User: Which surface of the target does this minibinder cover? The target is a DUF2383 domain-containing protein from Gallaecimonas.

Target sequence: MRFKTVRDLIDHLAEAHLALSKLYQRLANHIDAERTRMMLHYLVDHEKGLSGQYSDYLKAHHSALDAWFDKAQDSDFIKKLTYVDLPGGASQQDVLALALKLDNQLLEEIEALVPLCPGQESRQVLEGTLKLAREAQHQFVHQTMRMQDL

Starting binder: MTRLEIKKMLKKMSLKELKEFVEKNWSKMDEPVGDHLIYLLDKLLKAEEEASSSSSSSSKLVFIEALRDVVIDMLADELVKIQQ

Reply: It covers a helical face, with the binder's third and fourth helices making most of the contacts. The target offers nonpolar Leu96, Ala97, Leu100, Val141 and Met145, alongside polar Arg134, His138, His142 and Asp149. Residues numbered up to 84 here are the binder's, and higher numbers are the target's. All the structures and binding outcomes come from a structure prediction model, not from measurement. Each variant is built on and compared with the reference, the best design so far.

User: What does Lys60→Pro do in the binder's fourth helix?

Reply: Computed binding stays about level. Lysine only grazes the target's Gln93, and so does proline, which suggests that little depends on this side chain.

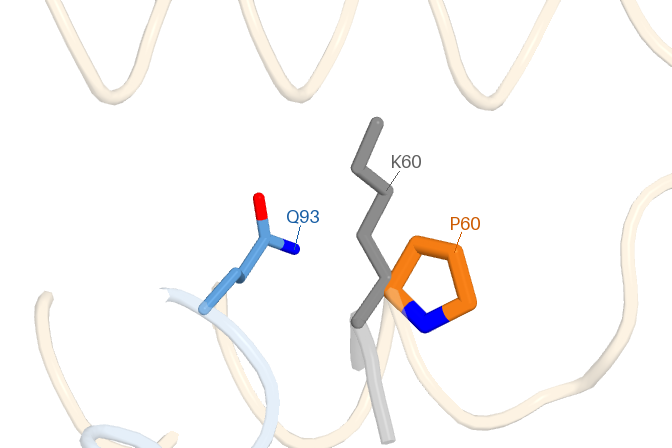
Lys60→Pro near Gln93, with the old side chain in gray, the new one in orange and the target's residues in blue. Throughout, dashed lines are the polar contacts of just the one model drawn; the text follows the consensus of the predictions, so the two can differ.

User: And His36→Phe, in the third helix?

Reply: Computed binding goes up, and this variant becomes the reference. Histidine both touches the target's His142 and hydrogen-bonds to it. Phenylalanine gives up the bond but keeps the contact, so its larger, nonpolar ring may cover this spot better.

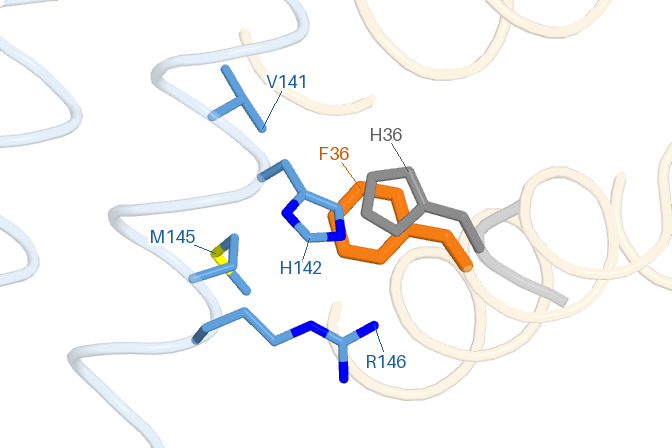
His36→Phe beside the target's Val141, His142, Met145 and Arg146.

User: What about Arg3→Tyr, Tyr39→Glu and Leu40→Ile together?

Reply: Computed binding goes down sharply. Tyr39 lies against the target's Met145 and Asp149, hydrogen-bonding to the former's backbone and to the latter. Glu39 holds none of this, and Ile40 loses leucine's contact with Met145. Asp73 also drops its bond to His138. Tyr3 gains a hydrogen bond to Arg134 and Val70 reaches Leu100, but the losses around Met145 probably outweigh that.

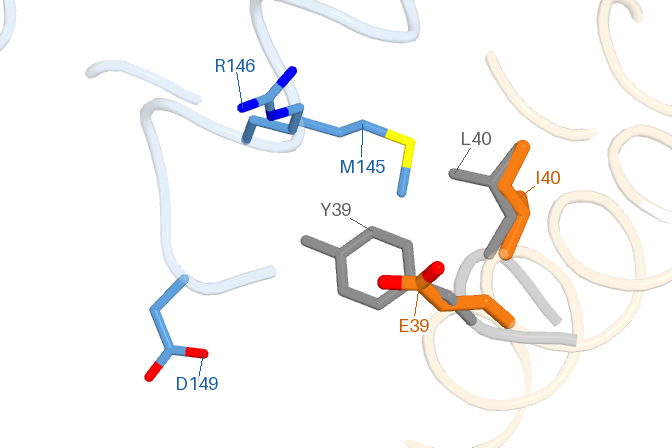
Tyr39→Glu and Leu40→Ile with the target's Met145, Arg146 and Asp149.

User: How does the combination of Arg3→Val, Tyr39→Phe, Lys43→Ile and Ala66→Met fare?

Reply: It sends computed binding down. Phe39 and Ile43 still touch Met145, but tyrosine's hydrogen bonds and lysine's salt bridge to Asp149 are gone, and Val3 leaves Arg134. Met66 extends alanine's contact with Leu100 to Ala97 and Lys101. Leaving Asp149 without polar partners is a plausible cost, though no replacement is isolated.

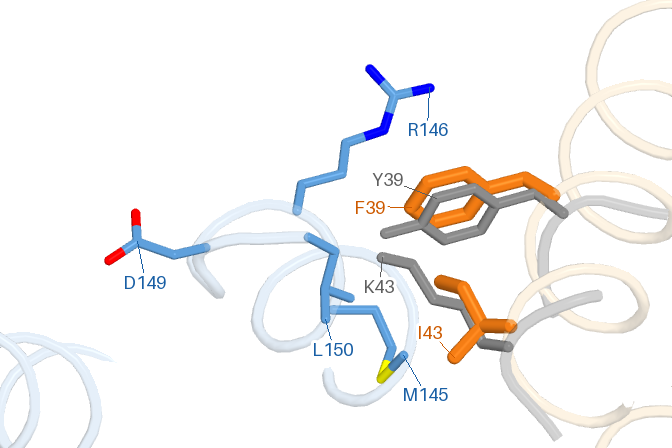
Tyr39→Phe and Lys43→Ile near the target's Met145 and Asp149.

User: What happens with Arg3→Ile alone, in the first helix?

Reply: Computed binding goes down. Arg3 rests against the target's Arg134 despite their shared positive charge, while isoleucine hardly reaches it. The long side chain's contact may be worth more than the repulsion costs.

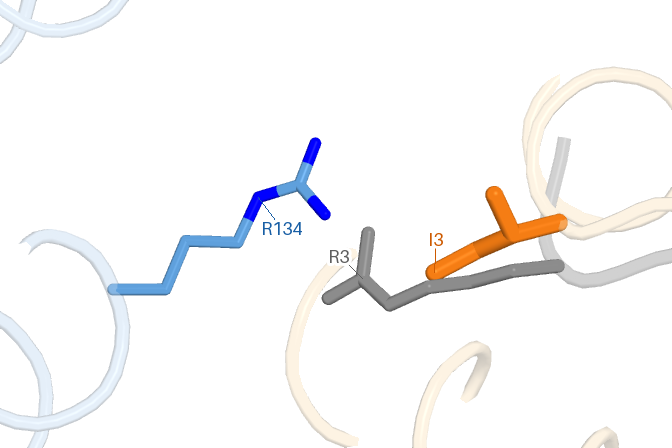
Arg3→Ile beside the target's Arg134.

User: And Lys43→Arg?

Reply: There is no real change in computed binding, so Lys43 stays. Both side chains are long and positive, and both lie along Met145 while forming a salt bridge with Asp149.

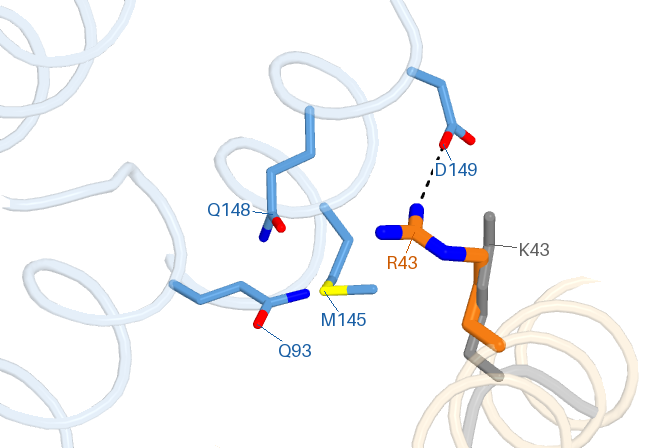
Lys43→Arg with the target's Met145, Gln148 and Asp149.

User: What does Phe36→Leu give?

Reply: With leucine, computed binding goes down. Both residues touch His142, so the contacts alone don't explain the difference. A flat ring may fit against the histidine better than a branched side chain.

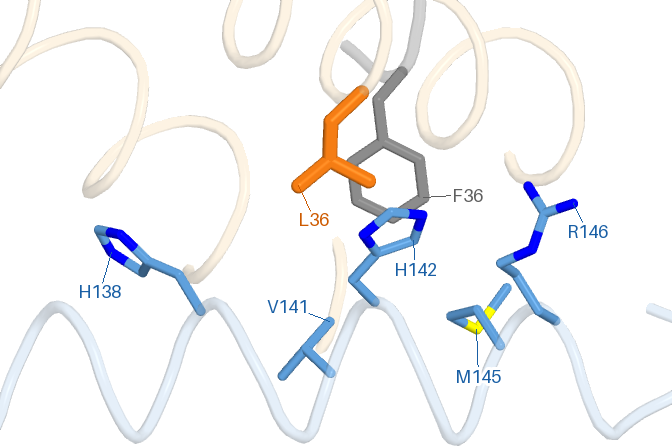
Phe36→Leu among the target's His138, Val141, His142 and Met145.

User: How about Lys60→Arg?

Reply: Computed binding is much the same, and the reference stands. Lysine's faint touch on Gln93 gives way to no lasting contact, again suggesting a peripheral position.

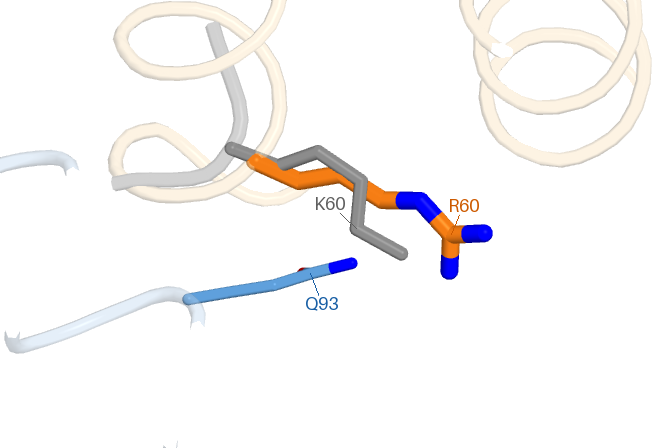
Lys60→Arg near the target's Gln93.

User: What comes of Tyr39→Arg, Lys60→Tyr and Asp73→Glu?

Reply: Computed binding goes down a long way. The binder has no reliable placement, so the new contacts can't be read. The variant alters both Tyr39, with its bonds to Met145 and Asp149, and Asp73, which pairs with Arg134 and His138. Either could matter.

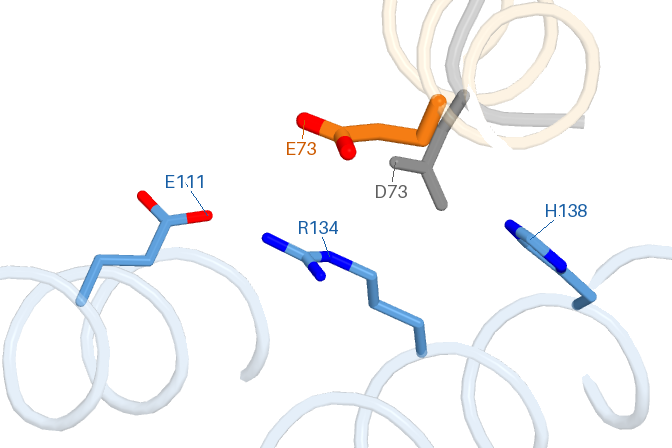
Asp73→Glu with the target's Glu111, Arg134 and His138.

User: And Asp73→Arg by itself?

Reply: Computed binding goes up, making this the reference. Position 73 trades its links to Arg134 and His138 for a salt bridge with Glu111, a hydrogen bond to Asn104 and contact with Leu107. Arginine seems suited to this patch, having a long stem for the leucine and a positive, hydrogen-donating tip. Elsewhere, Lys7 pairs with Glu111, Phe36 meets Val141 and Ala66's backbone bonds to Asn104, although Tyr39 loses its bond to Met145's backbone.

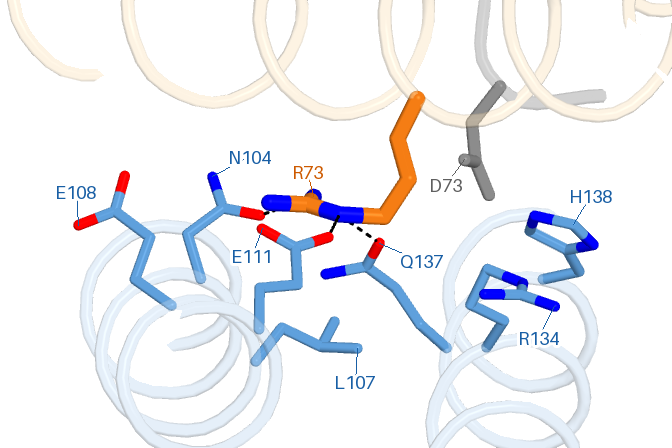
Asp73→Arg among the target's Asn104, Leu107, Glu111, Arg134 and His138.

User: What does Arg73→Asn do from there?

Reply: It takes computed binding down steeply. Short, neutral asparagine only brushes Glu111 and keeps none of arginine's hold on Asn104 or Leu107. Arg3 picks up a salt bridge with Glu111, which apparently cannot compensate.

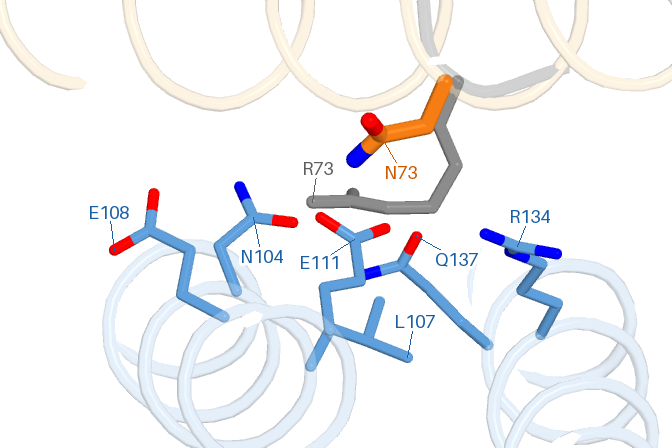
Arg73→Asn with the target's Asn104, Leu107 and Glu111.

User: What about Ser59→Lys, Phe63→Tyr and Ala66→Gln, all in the fourth helix?

Reply: Computed binding goes down heavily. Lys59 turns serine's hydrogen bond with Asp94 into a salt bridge. Tyr63 keeps Gln93 and Leu96 and bonds to Gln148, but loses Ala97 and Met145. Gln66 keeps Leu100 and adds Ala97, while the backbone bond to Asn104 disappears. The larger side chains together may seat the helix less well.

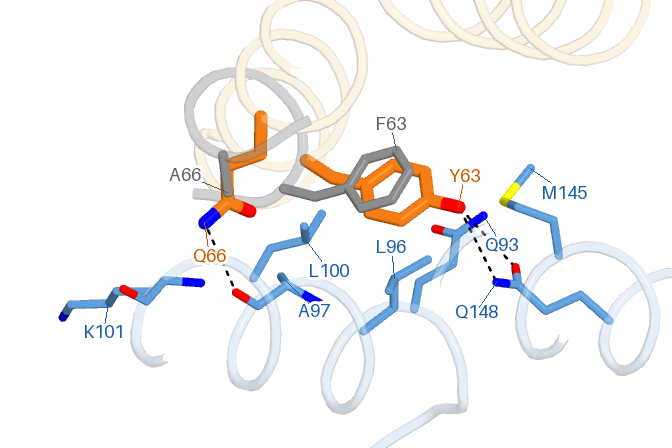
Phe63→Tyr and Ala66→Gln near the target's Leu96, Ala97, Leu100, Met145 and Gln148.

User: And Phe36→Glu, Ala66→Asn and Arg73→Asn together?

Reply: Computed binding goes up, and all three enter the reference. Glu36 leaves Val141 but adds a hydrogen bond to His142 and a salt bridge with Arg146. Asn66 keeps alanine's contacts, touches Lys101 and adds a side-chain hydrogen bond to Asn104. Tyr39 regains Met145's backbone and meets Arg146, while Leu40 reaches Val141. Asn73 has no stable partner and is costly alone, so the gain presumably comes from Glu36, Asn66 or both.

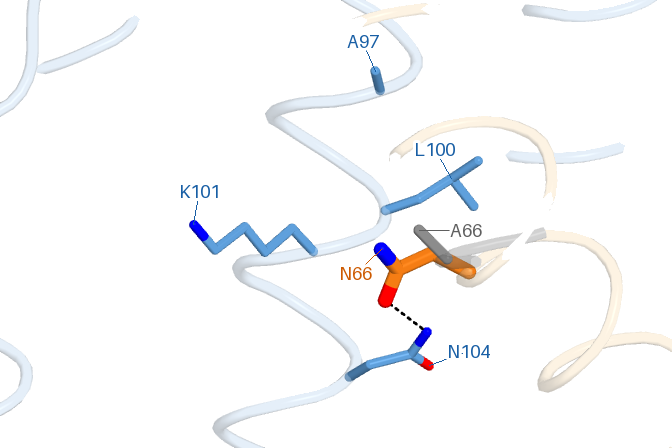
Ala66→Asn beside the target's Ala97, Leu100, Lys101 and Asn104.

User: How do Tyr39→Lys, Ser58→Ala, Val62→Ala and Asn66→Val fare?

Reply: Computed binding goes far down, and the model cannot place the binder with confidence. Ser58 has no regular contact to lose. However, the variant removes Tyr39's ring and hydroxyl, shortens Val62 where it meets Ala97 and Lys101, and deletes the Asn66 amide that bonds to Asn104. Their separate costs are unknown.

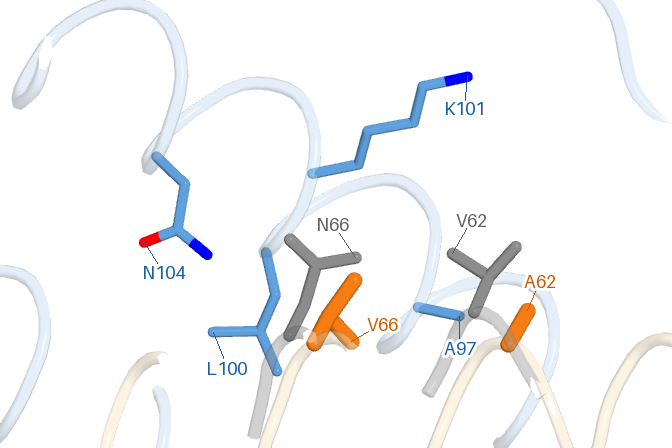
Asn66→Val and Val62→Ala with the target's Ala97, Leu100, Lys101 and Asn104.

User: What about Pro32→Glu, Phe63→Tyr, Asn73→Arg and Met74→His?

Reply: Here computed binding goes up, and the whole set is carried forward. Arg73 recovers Asn104, Leu107 and Glu111, and also bonds to Gln137 and touches Arg134. His74 keeps methionine's contact with His138, adding Arg134 and a hydrogen bond to Gln137. Tyr63 matches phenylalanine's contacts, and position 32 stays clear of the target. Asp77 meets Arg134, while Val70 leaves Val141. Earlier single replacements make Arg73 a likely contributor, but it isn't isolated here.

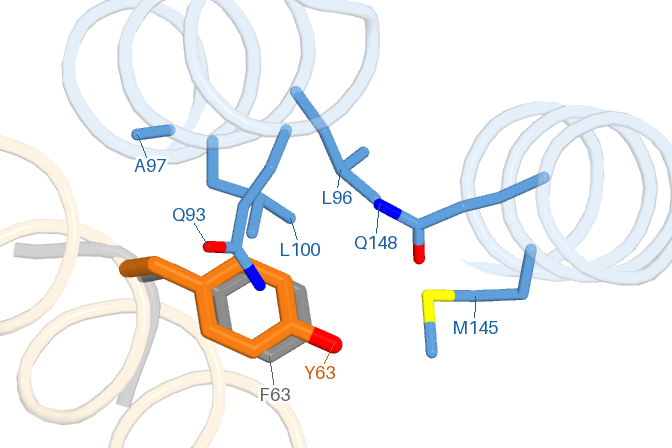
Phe63→Tyr among the target's Gln93, Leu96, Ala97, Leu100 and Met145.

User: What does Asn66→Gln do?

Reply: Computed binding goes down. Glutamine keeps the contacts with Leu100 and Lys101 and the bonds to Asn104, but nearby Tyr63 loses Ala97 and Leu100. The extra methylene may nudge the helix off that nonpolar patch.

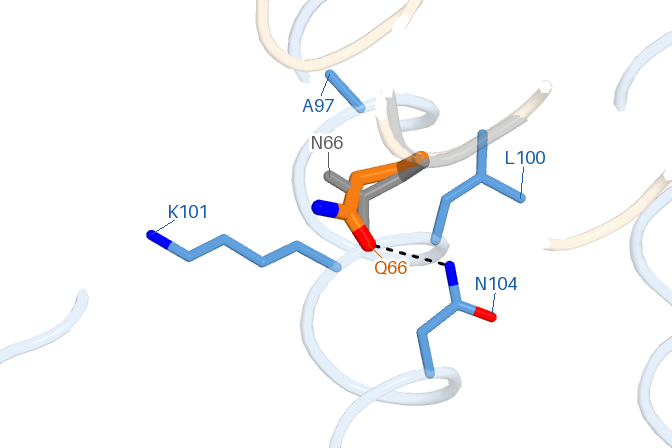
Asn66→Gln with the target's Ala97, Leu100, Lys101 and Asn104.

User: And Ser59→His, Val62→Asn, Arg73→Glu and His74→Phe?

Reply: The variant drives computed binding down markedly. Glu73 pairs with Arg134, but abandons arginine's wider network and puts negative charge near Glu111, which also loses Lys7. Phe74 keeps only His138, His59 drops the bond to Asp94, and Asn62 lets go of Ala97 and Lys101. Though Glu36 gains contact with His142, the fourth helix appears loosened along its length.

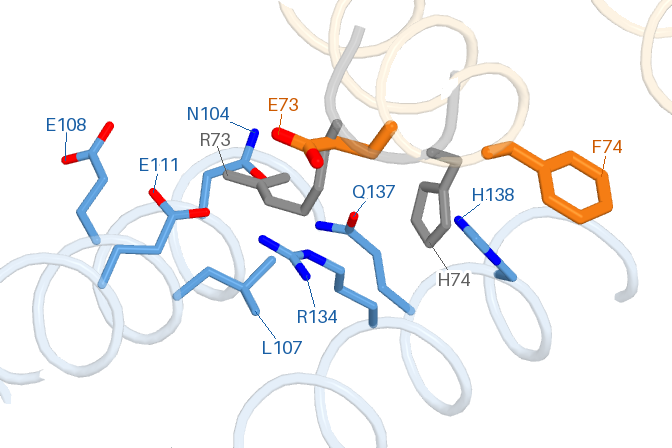
Arg73→Glu and His74→Phe near the target's Asn104, Glu111, Arg134, Gln137 and His138.

User: What results from Arg3→Glu, Lys43→Arg, Asn66→Leu and Leu67→Phe?

Reply: Computed binding goes down by a wide margin, with no dependable arrangement of the complex. Arg43 is tolerated alone in an earlier reference, making it a less likely cause. Glu3 reverses a charge near Arg134, Leu66 lacks an amide for Asn104, and Phe67 adds bulk where leucine meets Leu100. Any of these could contribute.

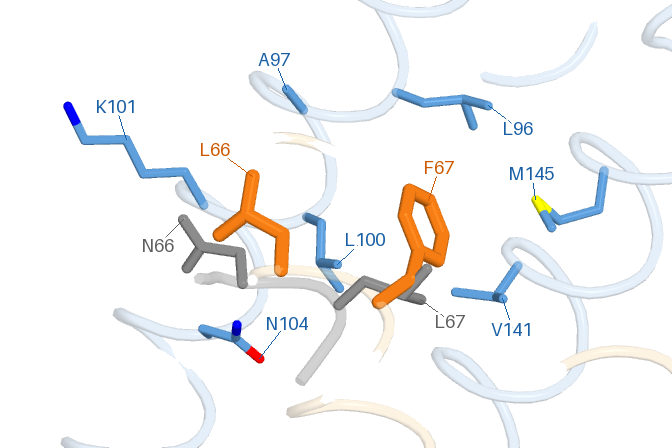
Leu67→Phe and Asn66→Leu among the target's Leu96, Leu100, Asn104, Val141 and Met145.

User: Which design is best overall?

Reply: The one carrying Pro32→Glu, His36→Glu, Phe63→Tyr, Ala66→Asn, Asp73→Arg and Met74→His. Its computed binding is far above the start's, and its interface is predicted with confidence.

Final binder: MTRLEIKKMLKKMSLKELKEFVEKNWSKMDEEVGDELIYLLDKLLKAEEEASSSSSSSSKLVYIENLRDVVIRHLADELVKIQQ

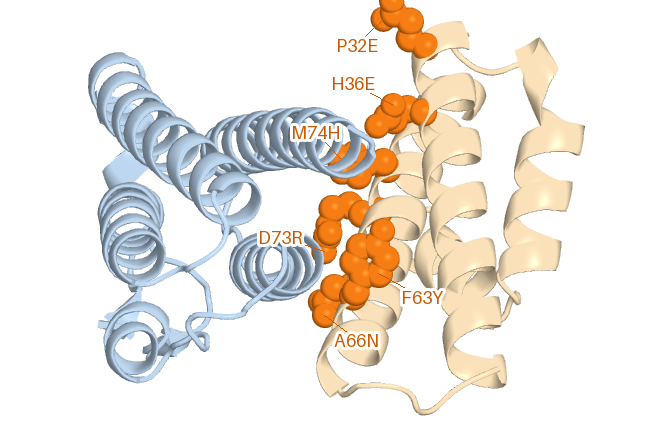
The whole final complex, with the target in pale blue, the binder in pale orange and side chains that differ from the start as orange spheres.

User: So what does this target want from a binder?

Reply: The predictions favor nonpolar contact with the target's Leu96, Ala97, Leu100 and Met145, flanked by well-matched polar groups.

On the binder's fourth helix, the clearest preference is arginine at 73, long and positive enough to span Asn104, Leu107 and Glu111. At 66, asparagine bonds to Asn104 and does better than the longer glutamine. Val62, an aromatic ring at 63 and Leu67 cover the nonpolar patch, while Ser59 and His74 bond to Asp94 and Gln137, though these positions change only in combinations.

On the third helix, the predictions favor keeping Tyr39 and Leu40 against Met145, with lysine or arginine at 43 for Asp149. Every variant that replaces Tyr39 lowers computed binding, although each carries other changes. At 36, phenylalanine beats histidine and leucine, and the best design uses glutamate to engage His142 and Arg146. Position 60 tolerates proline or arginine.

The predictions argue against a short or acidic side chain at 73, bulkier or nonpolar substitutes for Asn66, and stripping Asp149 of its polar partners. They also discourage swapping Arg3 for a small nonpolar residue merely because it sits near a like charge.